# Side-chain replacements in a minibinder against a DUF559 domain-containing protein

The target was a DUF559 domain-containing protein from the Terrabacteria group.

Target sequence: MRRKQNTPTARTMRHDPTNSEEVLWERLRNRKVAGLKFRRQHTIDRFIVDFFCAEAHLVIEVDGLIHDEPNADAERQEILETLGLRVLRFTNEQILKSLKDVVDQITQSTTPPPE

Starting binder sequence: DRERERALRRFVEELFEAYRRGEGDLFGRVDRFIRRHFDDEDEGWRAFGRELDRLKRRLRSARELEQLRRLRAAVFREKLRRDQ

Modelled complex:
Amino acid sequence: MRRKQNTPTARTMRHDPTNSEEVLWERLRNRKVAGLKFRRQHTIDRFIVDFFCAEAHLVIEVDGLIHDEPNADAERQEILETLGLRVLRFTNEQILKSLKDVVDQITQSTTPPPE
Amino acid sequence: DRERERALRRFVEELFEAYRRGEGDLFGRVDRFIRRHFDDEDEGWRAFGRELDRLKRRLRSARELEQLRRLRAAVFREKLRRDQ
Repeated sequence: MRRKQNTPTARTMRHDPTNSEEVLWERLRNRKVAGLKFRRQHTIDRFIVDFFCAEAHLVIEVDGLIHDEPNADAERQEILETLGLRVLRFTNEQILKSLKDVVDQITQSTTPPPE
Repeated sequence: DRERERALRRFVEELFEAYRRGEGDLFGRVDRFIRRHFDDEDEGWRAFGRELDRLKRRLRSARELEQLRRLRAAVFREKLRRDQ
């Protein structure tokens, strides 16, 4: 991945959640995964989710260790699942150090199960 | 603003009663209200979701809570379908 060398000063901070979101977005955008359209910062219910694919019913959360309210996290998860959405969560570290595995898991989650 | 907030609250209460009476076009009613009252439609949808939470906290019967859960699912599932 050659894009790290082109990052401006604001993007050189290590473990920046915005940086890992950008790294993952570059792999998802322009229908690069299974020809599917992913959207970033998409509104669902009262929440803004990091990435969303409507056709695959898939939400992706780049979730650092910032969620300090356990009941809010559980309520968010329950609401999304009640809407029939599958939620994949990845840490910043997984995205920065294991990006291929992250993208593979996403790709597998976009494949409908056999009837 | 406060006038819009009161209008949204009344709308949500009326929508819930309409749902309980078996009335249809739930998504369409919400969509029209949001387009009429919010310049930022995404903010409108989030505000609608928060008002559903506010109504949920006032309900006491398990039957009403399940009805509200189903109303919420029906509206937001249709919105997700249209987001394709």

All structures and changes in binding described here were predicted by computation rather than measured.

1. For Arg72 to Gln and Phe76 to Leu in the starting binder, binding was expected to rise. Arg72 had formed a salt bridge with target Asp45 but lay near the like-charged target Arg46. Neutral Gln72 hydrogen-bonded to the same aspartate, plausibly with less repulsion, while Leu76 preserved the packing against target Asp45 and Leu83. Elsewhere, binder Arg69 gained a salt bridge to target Glu78, binder Arg57 approached target Arg46, and binder Leu80 lost contact with target Ile44 and Leu83. Neither helix 4 replacement could be credited alone. The mutant became the incumbent, the best design so far and the basis for the next comparison.

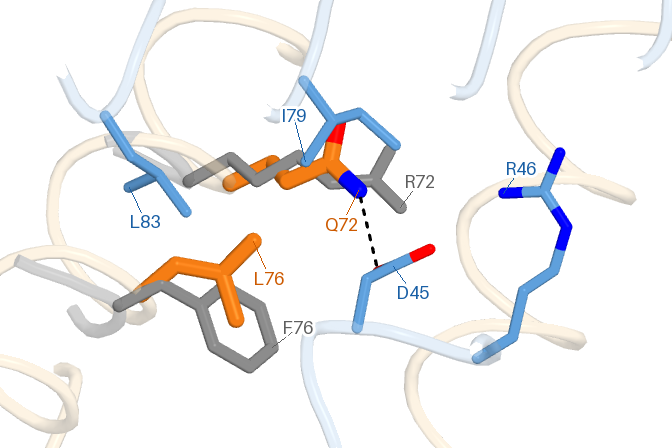
Arg72 to Gln and Phe76 to Leu, with old side chains gray, new ones orange, and target Asp45, Arg46, Ile79 and Leu83 blue. The close-ups each come from a single predicted structure, whose polar contacts are dashed; a bond that most other predictions lack is treated as absent in the text.

2. The Arg46 to Asp mutant's predicted affinity decreased sharply. In helix 3, binder Arg46 had hydrogen-bonded to target Thr43 and lain against target Thr43, Arg46 and Ile48. The mutant could not be placed reliably on the target, suggesting that the arginine's reach and hydrogen bonding mattered.

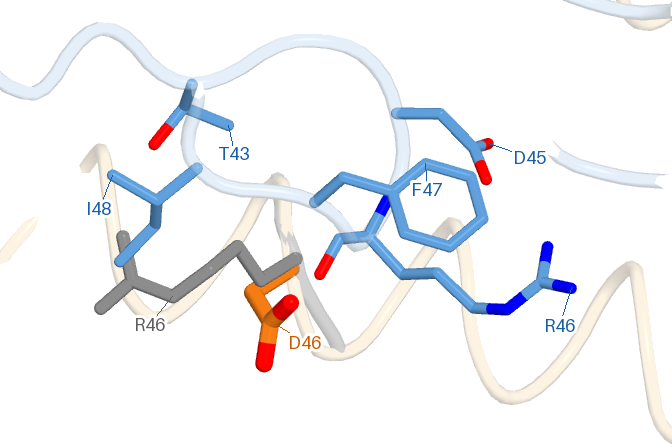
Binder Arg46 to Asp, overlaid on the incumbent's pose, with target Thr43, Asp45, Arg46, Phe47 and Ile48.

3. With Arg35 to Glu, Trp45 to Phe and Gly49 to Ala, the binder was expected to bind less tightly. Position 35, in helix 2, had no consistent target contact in either form. In helix 3, both aromatic residues at 45 only grazed target Thr43 and Asp45, while Ala49 rested against target Asp45 and Arg46, which glycine had scarcely reached. These contacts did not explain the loss.

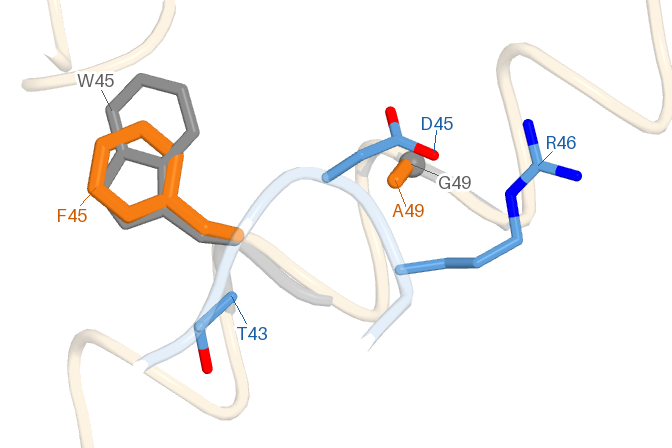
Gly49 to Ala and Trp45 to Phe near target Thr43, Asp45 and Arg46, with the incumbent overlaid on the new pose.

4. Following Arg50 to Ser and Arg69 to Tyr, the binder was predicted to bind more weakly. Ser50 lost the arginine's contact with target Arg46. The binder adopted a different pose, in which position 69 exchanged its salt bridge to target Glu78 for packing against target Phe52, His57, Leu83 and Leu85 and a hydrogen bond to that histidine. The new contacts apparently did not repay the loss of the old arrangement.

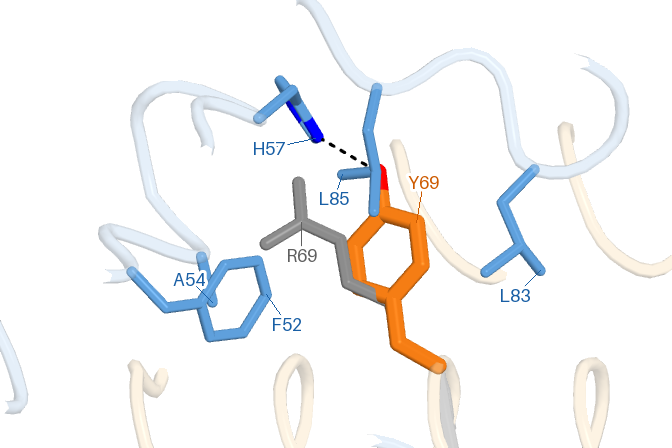
Arg69 to Tyr near target Phe52, Ala54, His57, Leu83 and Leu85, with the incumbent overlaid on the new pose.

5. Leu76 to Glu greatly weakened the modelled affinity. The leucine had rested against target Asp45 and Leu83, and no dependable complex emerged for the mutant. A carboxylate probably suited neither neighbor, being repelled by the aspartate and costly to bury against a hydrophobic side chain.

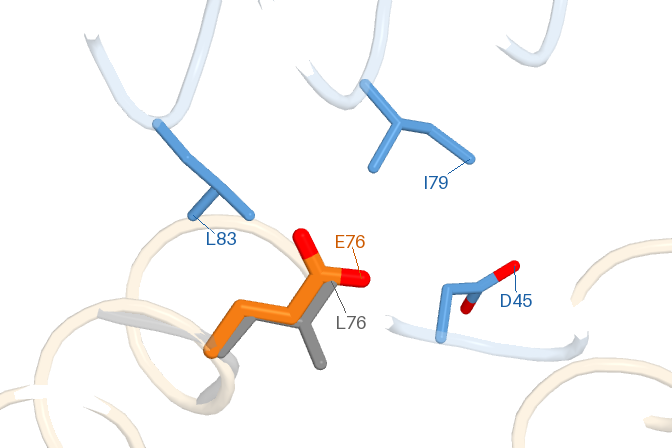
Leu76 to Glu, overlaid on the incumbent's pose, with target Asp45, Ile79 and Leu83.

6. For Asp42 to Glu and Arg77 to Glu, binding was expected to fall steeply. Asp42 had only brushed target Thr43, whereas Arg77 had hydrogen-bonded to the backbone of target Thr82. Glutamate cannot donate such a bond, a possible cause, but the mutant's placement was uncertain and the two effects were not separated.

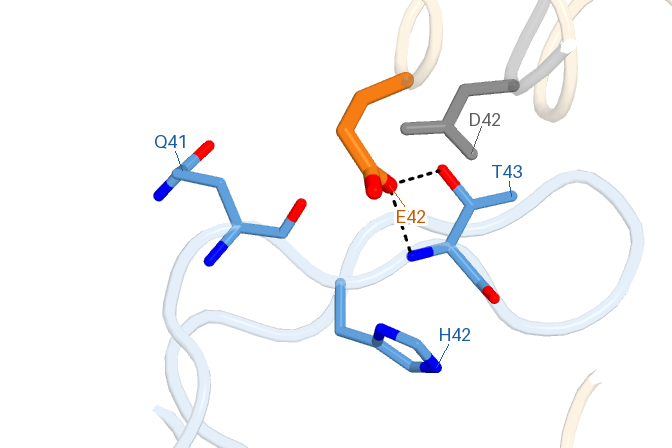
Asp42 to Glu, with target Gln41, His42 and Thr43.

7. The computed affinity of the mutant combining Gln72 to Tyr, Ala73 to Tyr and Arg77 to His decreased greatly. Gln72 and Arg77 had hydrogen-bonded to target Asp45 and Thr82, respectively, and Ala73 had lightly touched target Thr82 and Leu83. The new rings may have crowded this face of helix 4 and disrupted those bonds, although no reliable structure showed it.

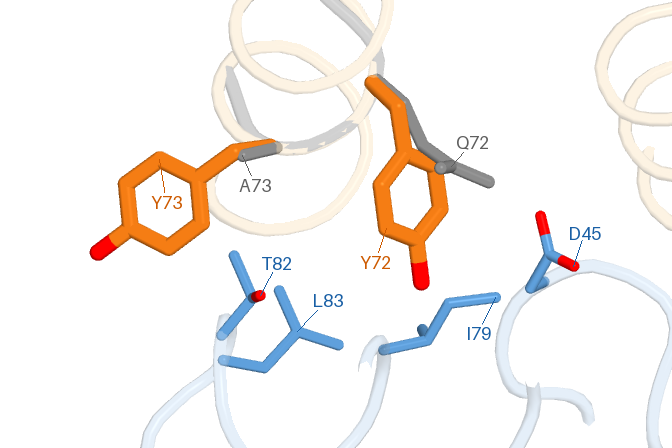
Gln72 to Tyr and Ala73 to Tyr, overlaid on the incumbent's pose, with target Asp45, Ile79, Thr82 and Leu83.

8. With Arg69 to Glu and Lys79 to Leu, the binder was expected to bind far less tightly, and its position became uncertain. Arg69 had paired with target Glu78, while Lys79 had hardly reached target Thr43. Turning a salt bridge into a repulsion was the likelier cause, though it was not tested alone.

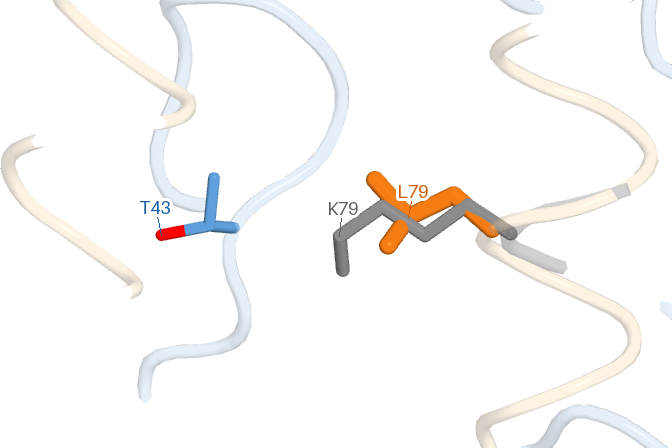
Lys79 to Leu, overlaid on the incumbent's pose, with target Thr43.

9. Following Leu76 to Met and Gln84 to Lys, the binder was predicted to bind much more weakly. Leu76 had contacted target Asp45 and Leu83, and the terminal Gln84 had lain against target Ala54 and hydrogen-bonded to its backbone. No trustworthy pose was found. A more flexible side chain at 76, the loss of the amide at 84, or both could have been responsible.

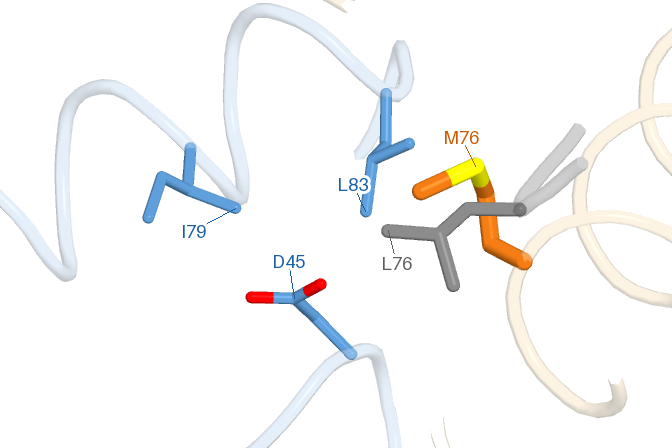
Leu76 to Met, with target Asp45, Ile79 and Leu83.

10. Trp45 to Gln improved the predicted affinity. Both side chains only skimmed target Thr43 and Asp45, so the contacts offered no clear explanation. A smaller, polar amide may have suited this polar surface better than an aromatic ring. The mutant became the incumbent.

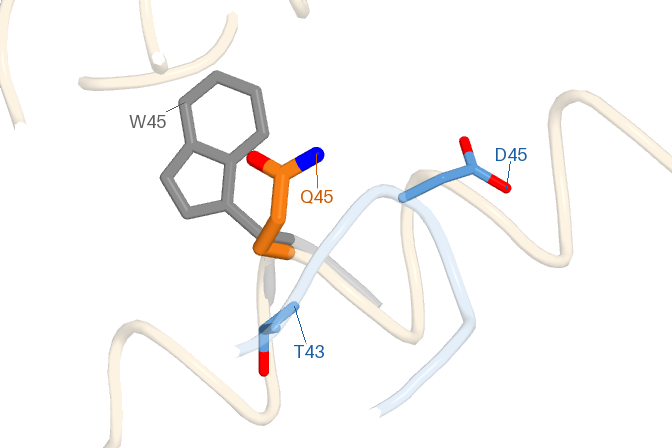
Trp45 to Gln, with target Thr43 and Asp45.

11. For Arg69 to Lys, Leu80 to Ile and Asp83 to Met, binding was expected to rise. Lys69 retained the salt bridge to target Glu78. Where Leu80 had touched target Phe52 and Ala54, Ile80 met target Phe52, Leu83 and Leu85. Asp83 had made a backbone hydrogen bond to target Arg39; Met83 instead lay against target Arg39, His42, Phe52 and Ala54. Binder Asp42 lost its packing against target Thr43. Better nonpolar coverage around the target's Phe52 plausibly explained the gain, although no replacement was isolated. All three passed into the new incumbent.

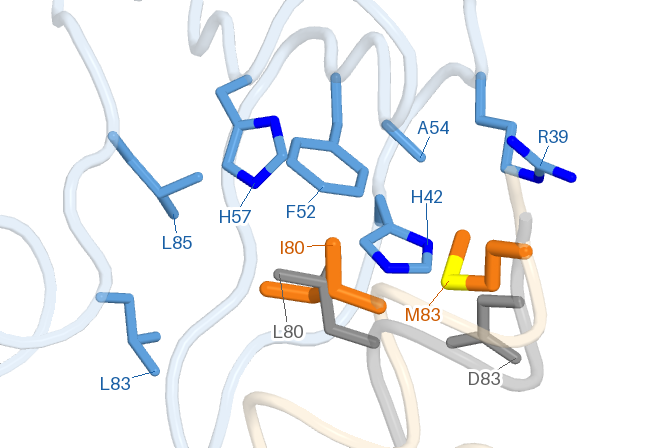
Leu80 to Ile and Asp83 to Met, with target Arg39, His42, Phe52, Ala54, His57, Leu83 and Leu85.

12. The predicted affinity of the mutant carrying Arg46 to Asn, Arg50 to Glu and Asp53 to Glu decreased sharply. The original helix 3 residues had all leaned against target Arg46, with Asp53 forming a salt bridge to it. The mutant had no well-defined pose, suggesting that extra negative charge near this target arginine could not substitute for side-chain fit.

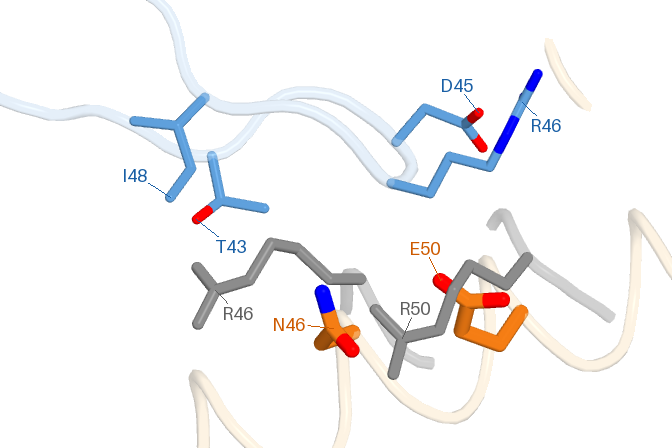
Binder Arg46 to Asn and Arg50 to Glu, with target Thr43, Asp45, Arg46 and Ile48.

13. With Asp42 to Val and Arg46 to Leu, the binder was expected to bind far less tightly, and no credible complex emerged. Asp42 had been marginal to the interface, but binder Arg46 had supplied both packing and a hydrogen bond to target Thr43. Leucine's side chain could not make that bond, a possible cause consistent with mutant 2.

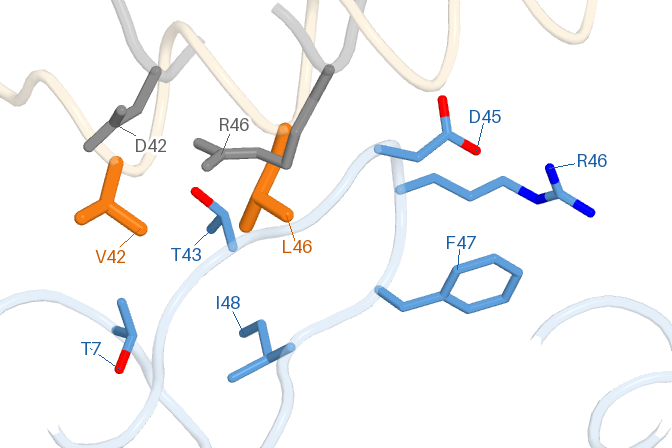
Binder Arg46 to Leu and Asp42 to Val, with target Thr7, Thr43, Asp45, Arg46, Phe47 and Ile48.

14. Following Asp42 to Glu, Asp53 to Leu and Met83 to Gln, the binder was predicted to bind much more weakly. Asp42 had made little contact, but Leu53 removed the charge that paired with target Arg46, and Gln83 made the side chain facing target Phe52 and Ala54 polar. Either might have been costly; the mutant's placement was too uncertain to tell.

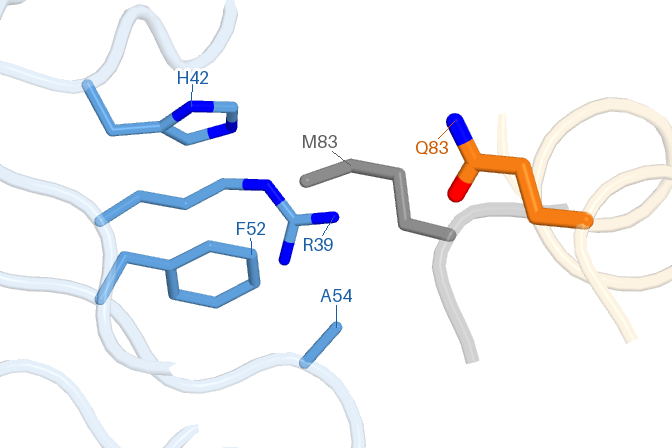
Met83 to Gln, overlaid on the incumbent's pose, with target Arg39, His42, Phe52 and Ala54.

15. Together, Asp53 to Tyr, Ala73 to Arg and Ile80 to Arg greatly weakened the computed affinity and left the pose unresolved. In the incumbent's arrangement, they would have removed the salt bridge to target Arg46, added bulk beside target Thr82, and pressed a charge against hydrophobic target Phe52, Leu83 and Leu85. Any of these could have contributed.

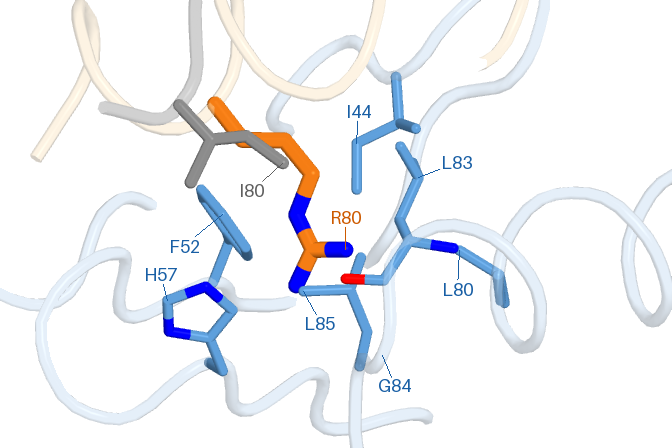
Binder Ile80 to Arg, overlaid on the incumbent's pose, with target Ile44, Phe52, His57, Leu80, Leu83, Gly84 and Leu85.

16. For Arg46 to Phe, Ala73 to Tyr and Gln84 to Met, binding was expected to fall. Phe46 still touched target Arg46 but exchanged target Thr43 and Ile48 for target Pro8, Thr9, Ala10 and Met13. Tyr73 settled against target Ile79, Thr82 and Leu83, while Met84 contacted target Ala54, Glu55 and His57 without the glutamine's hydrogen bonds. Binder Asp42 gained a salt bridge to target Arg14, binder Lys56 neared the like-charged target Arg46, and binder Gln72 left target Ile79. The added packing apparently did not offset the lost interactions.

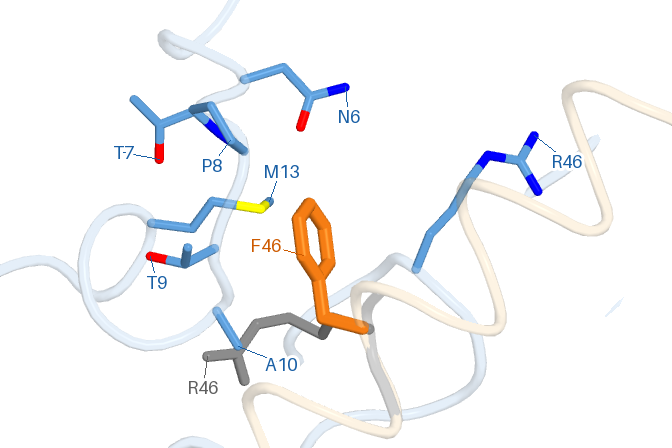
Binder Arg46 to Phe near target Asn6, Thr7, Pro8, Thr9, Ala10, Met13 and Arg46, with the incumbent overlaid on the new pose.

17. The Ile80 to Pro mutant's predicted affinity decreased steeply, and it could not be positioned reliably. Ile80 had covered target Phe52, Leu83 and Leu85. Proline, which is shorter and lacks a backbone amide hydrogen, probably reduced this packing and distorted the end of helix 4.

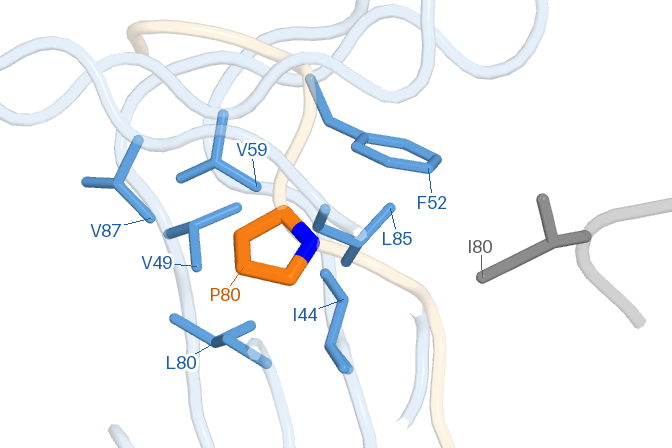
Binder Ile80 to Pro, overlaid on the incumbent's pose, with target Ile44, Val49, Phe52, Val59, Leu80, Leu85 and Val87.

18. With Gly49 to Arg, Asp53 to Tyr and Gln84 to Trp, the binder was expected to bind far less tightly. Gly49 had just reached target Asp45 and Arg46, so the mutant would have put a positive charge near that arginine while removing its partner, binder Asp53. Trp84 also displaced the amide of a residue hydrogen-bonded to target Ala54 and His57. Without a dependable pose, these explanations remained conjectures.

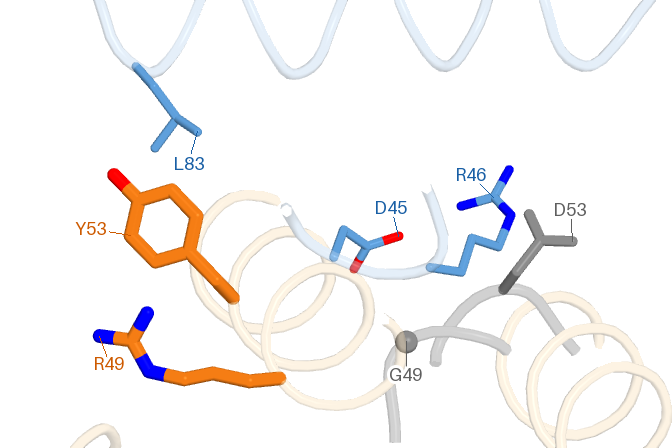
Asp53 to Tyr and Gly49 to Arg, overlaid on the incumbent's pose, with target Asp45, Arg46 and Leu83.

The best design was mutant 11, which was predicted to bind far better than the starting binder. It carried Trp45 to Gln, Arg69 to Lys, Arg72 to Gln, Phe76 to Leu, Leu80 to Ile and Asp83 to Met.

Final binder sequence: DRERERALRRFVEELFEAYRRGEGDLFGRVDRFIRRHFDDEDEGQRAFGRELDRLKRRLRSARELEQLKRLQAAVLREKIRRMQ

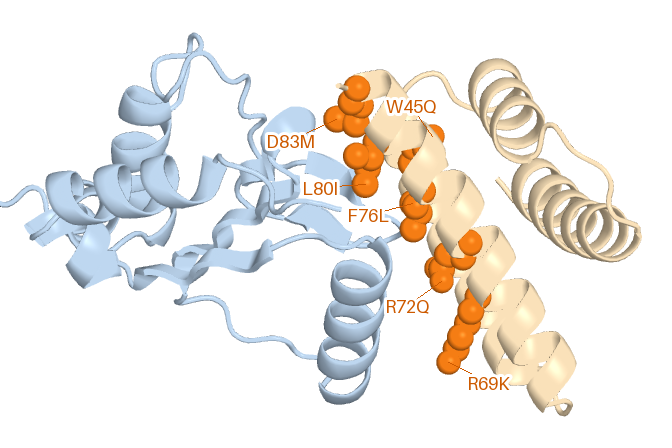
The final complex, with the target pale blue, the binder pale orange and side chains that differ from the start as orange spheres.

The predictions favored a binder whose helix 4 presented nonpolar side chains to target Phe52, Leu83 and Leu85, namely leucine at 76, isoleucine at 80 and methionine at 83. Polar partners flanked them: a positive residue at 69 for target Glu78, a neutral amide at 72 for target Asp45, arginine at 77 for the backbone of target Thr82, and glutamine at 84 for target Ala54 and His57. On helix 3, they favored glutamine at 45 and arginine at 46 beside target Thr43. The best design also kept Arg50 and Asp53 against target Arg46, and Lys56 paired with target Glu75.

The clearest things to avoid, each predicted to be very damaging alone, were aspartate at binder position 46, glutamate at 76 and proline at 80. The predictions also disfavored other replacements of binder Arg46, loss of binder Asp53 or Gln84, charge reversal at 69 or 77, and bulk at 73, although that evidence came only from combined replacements.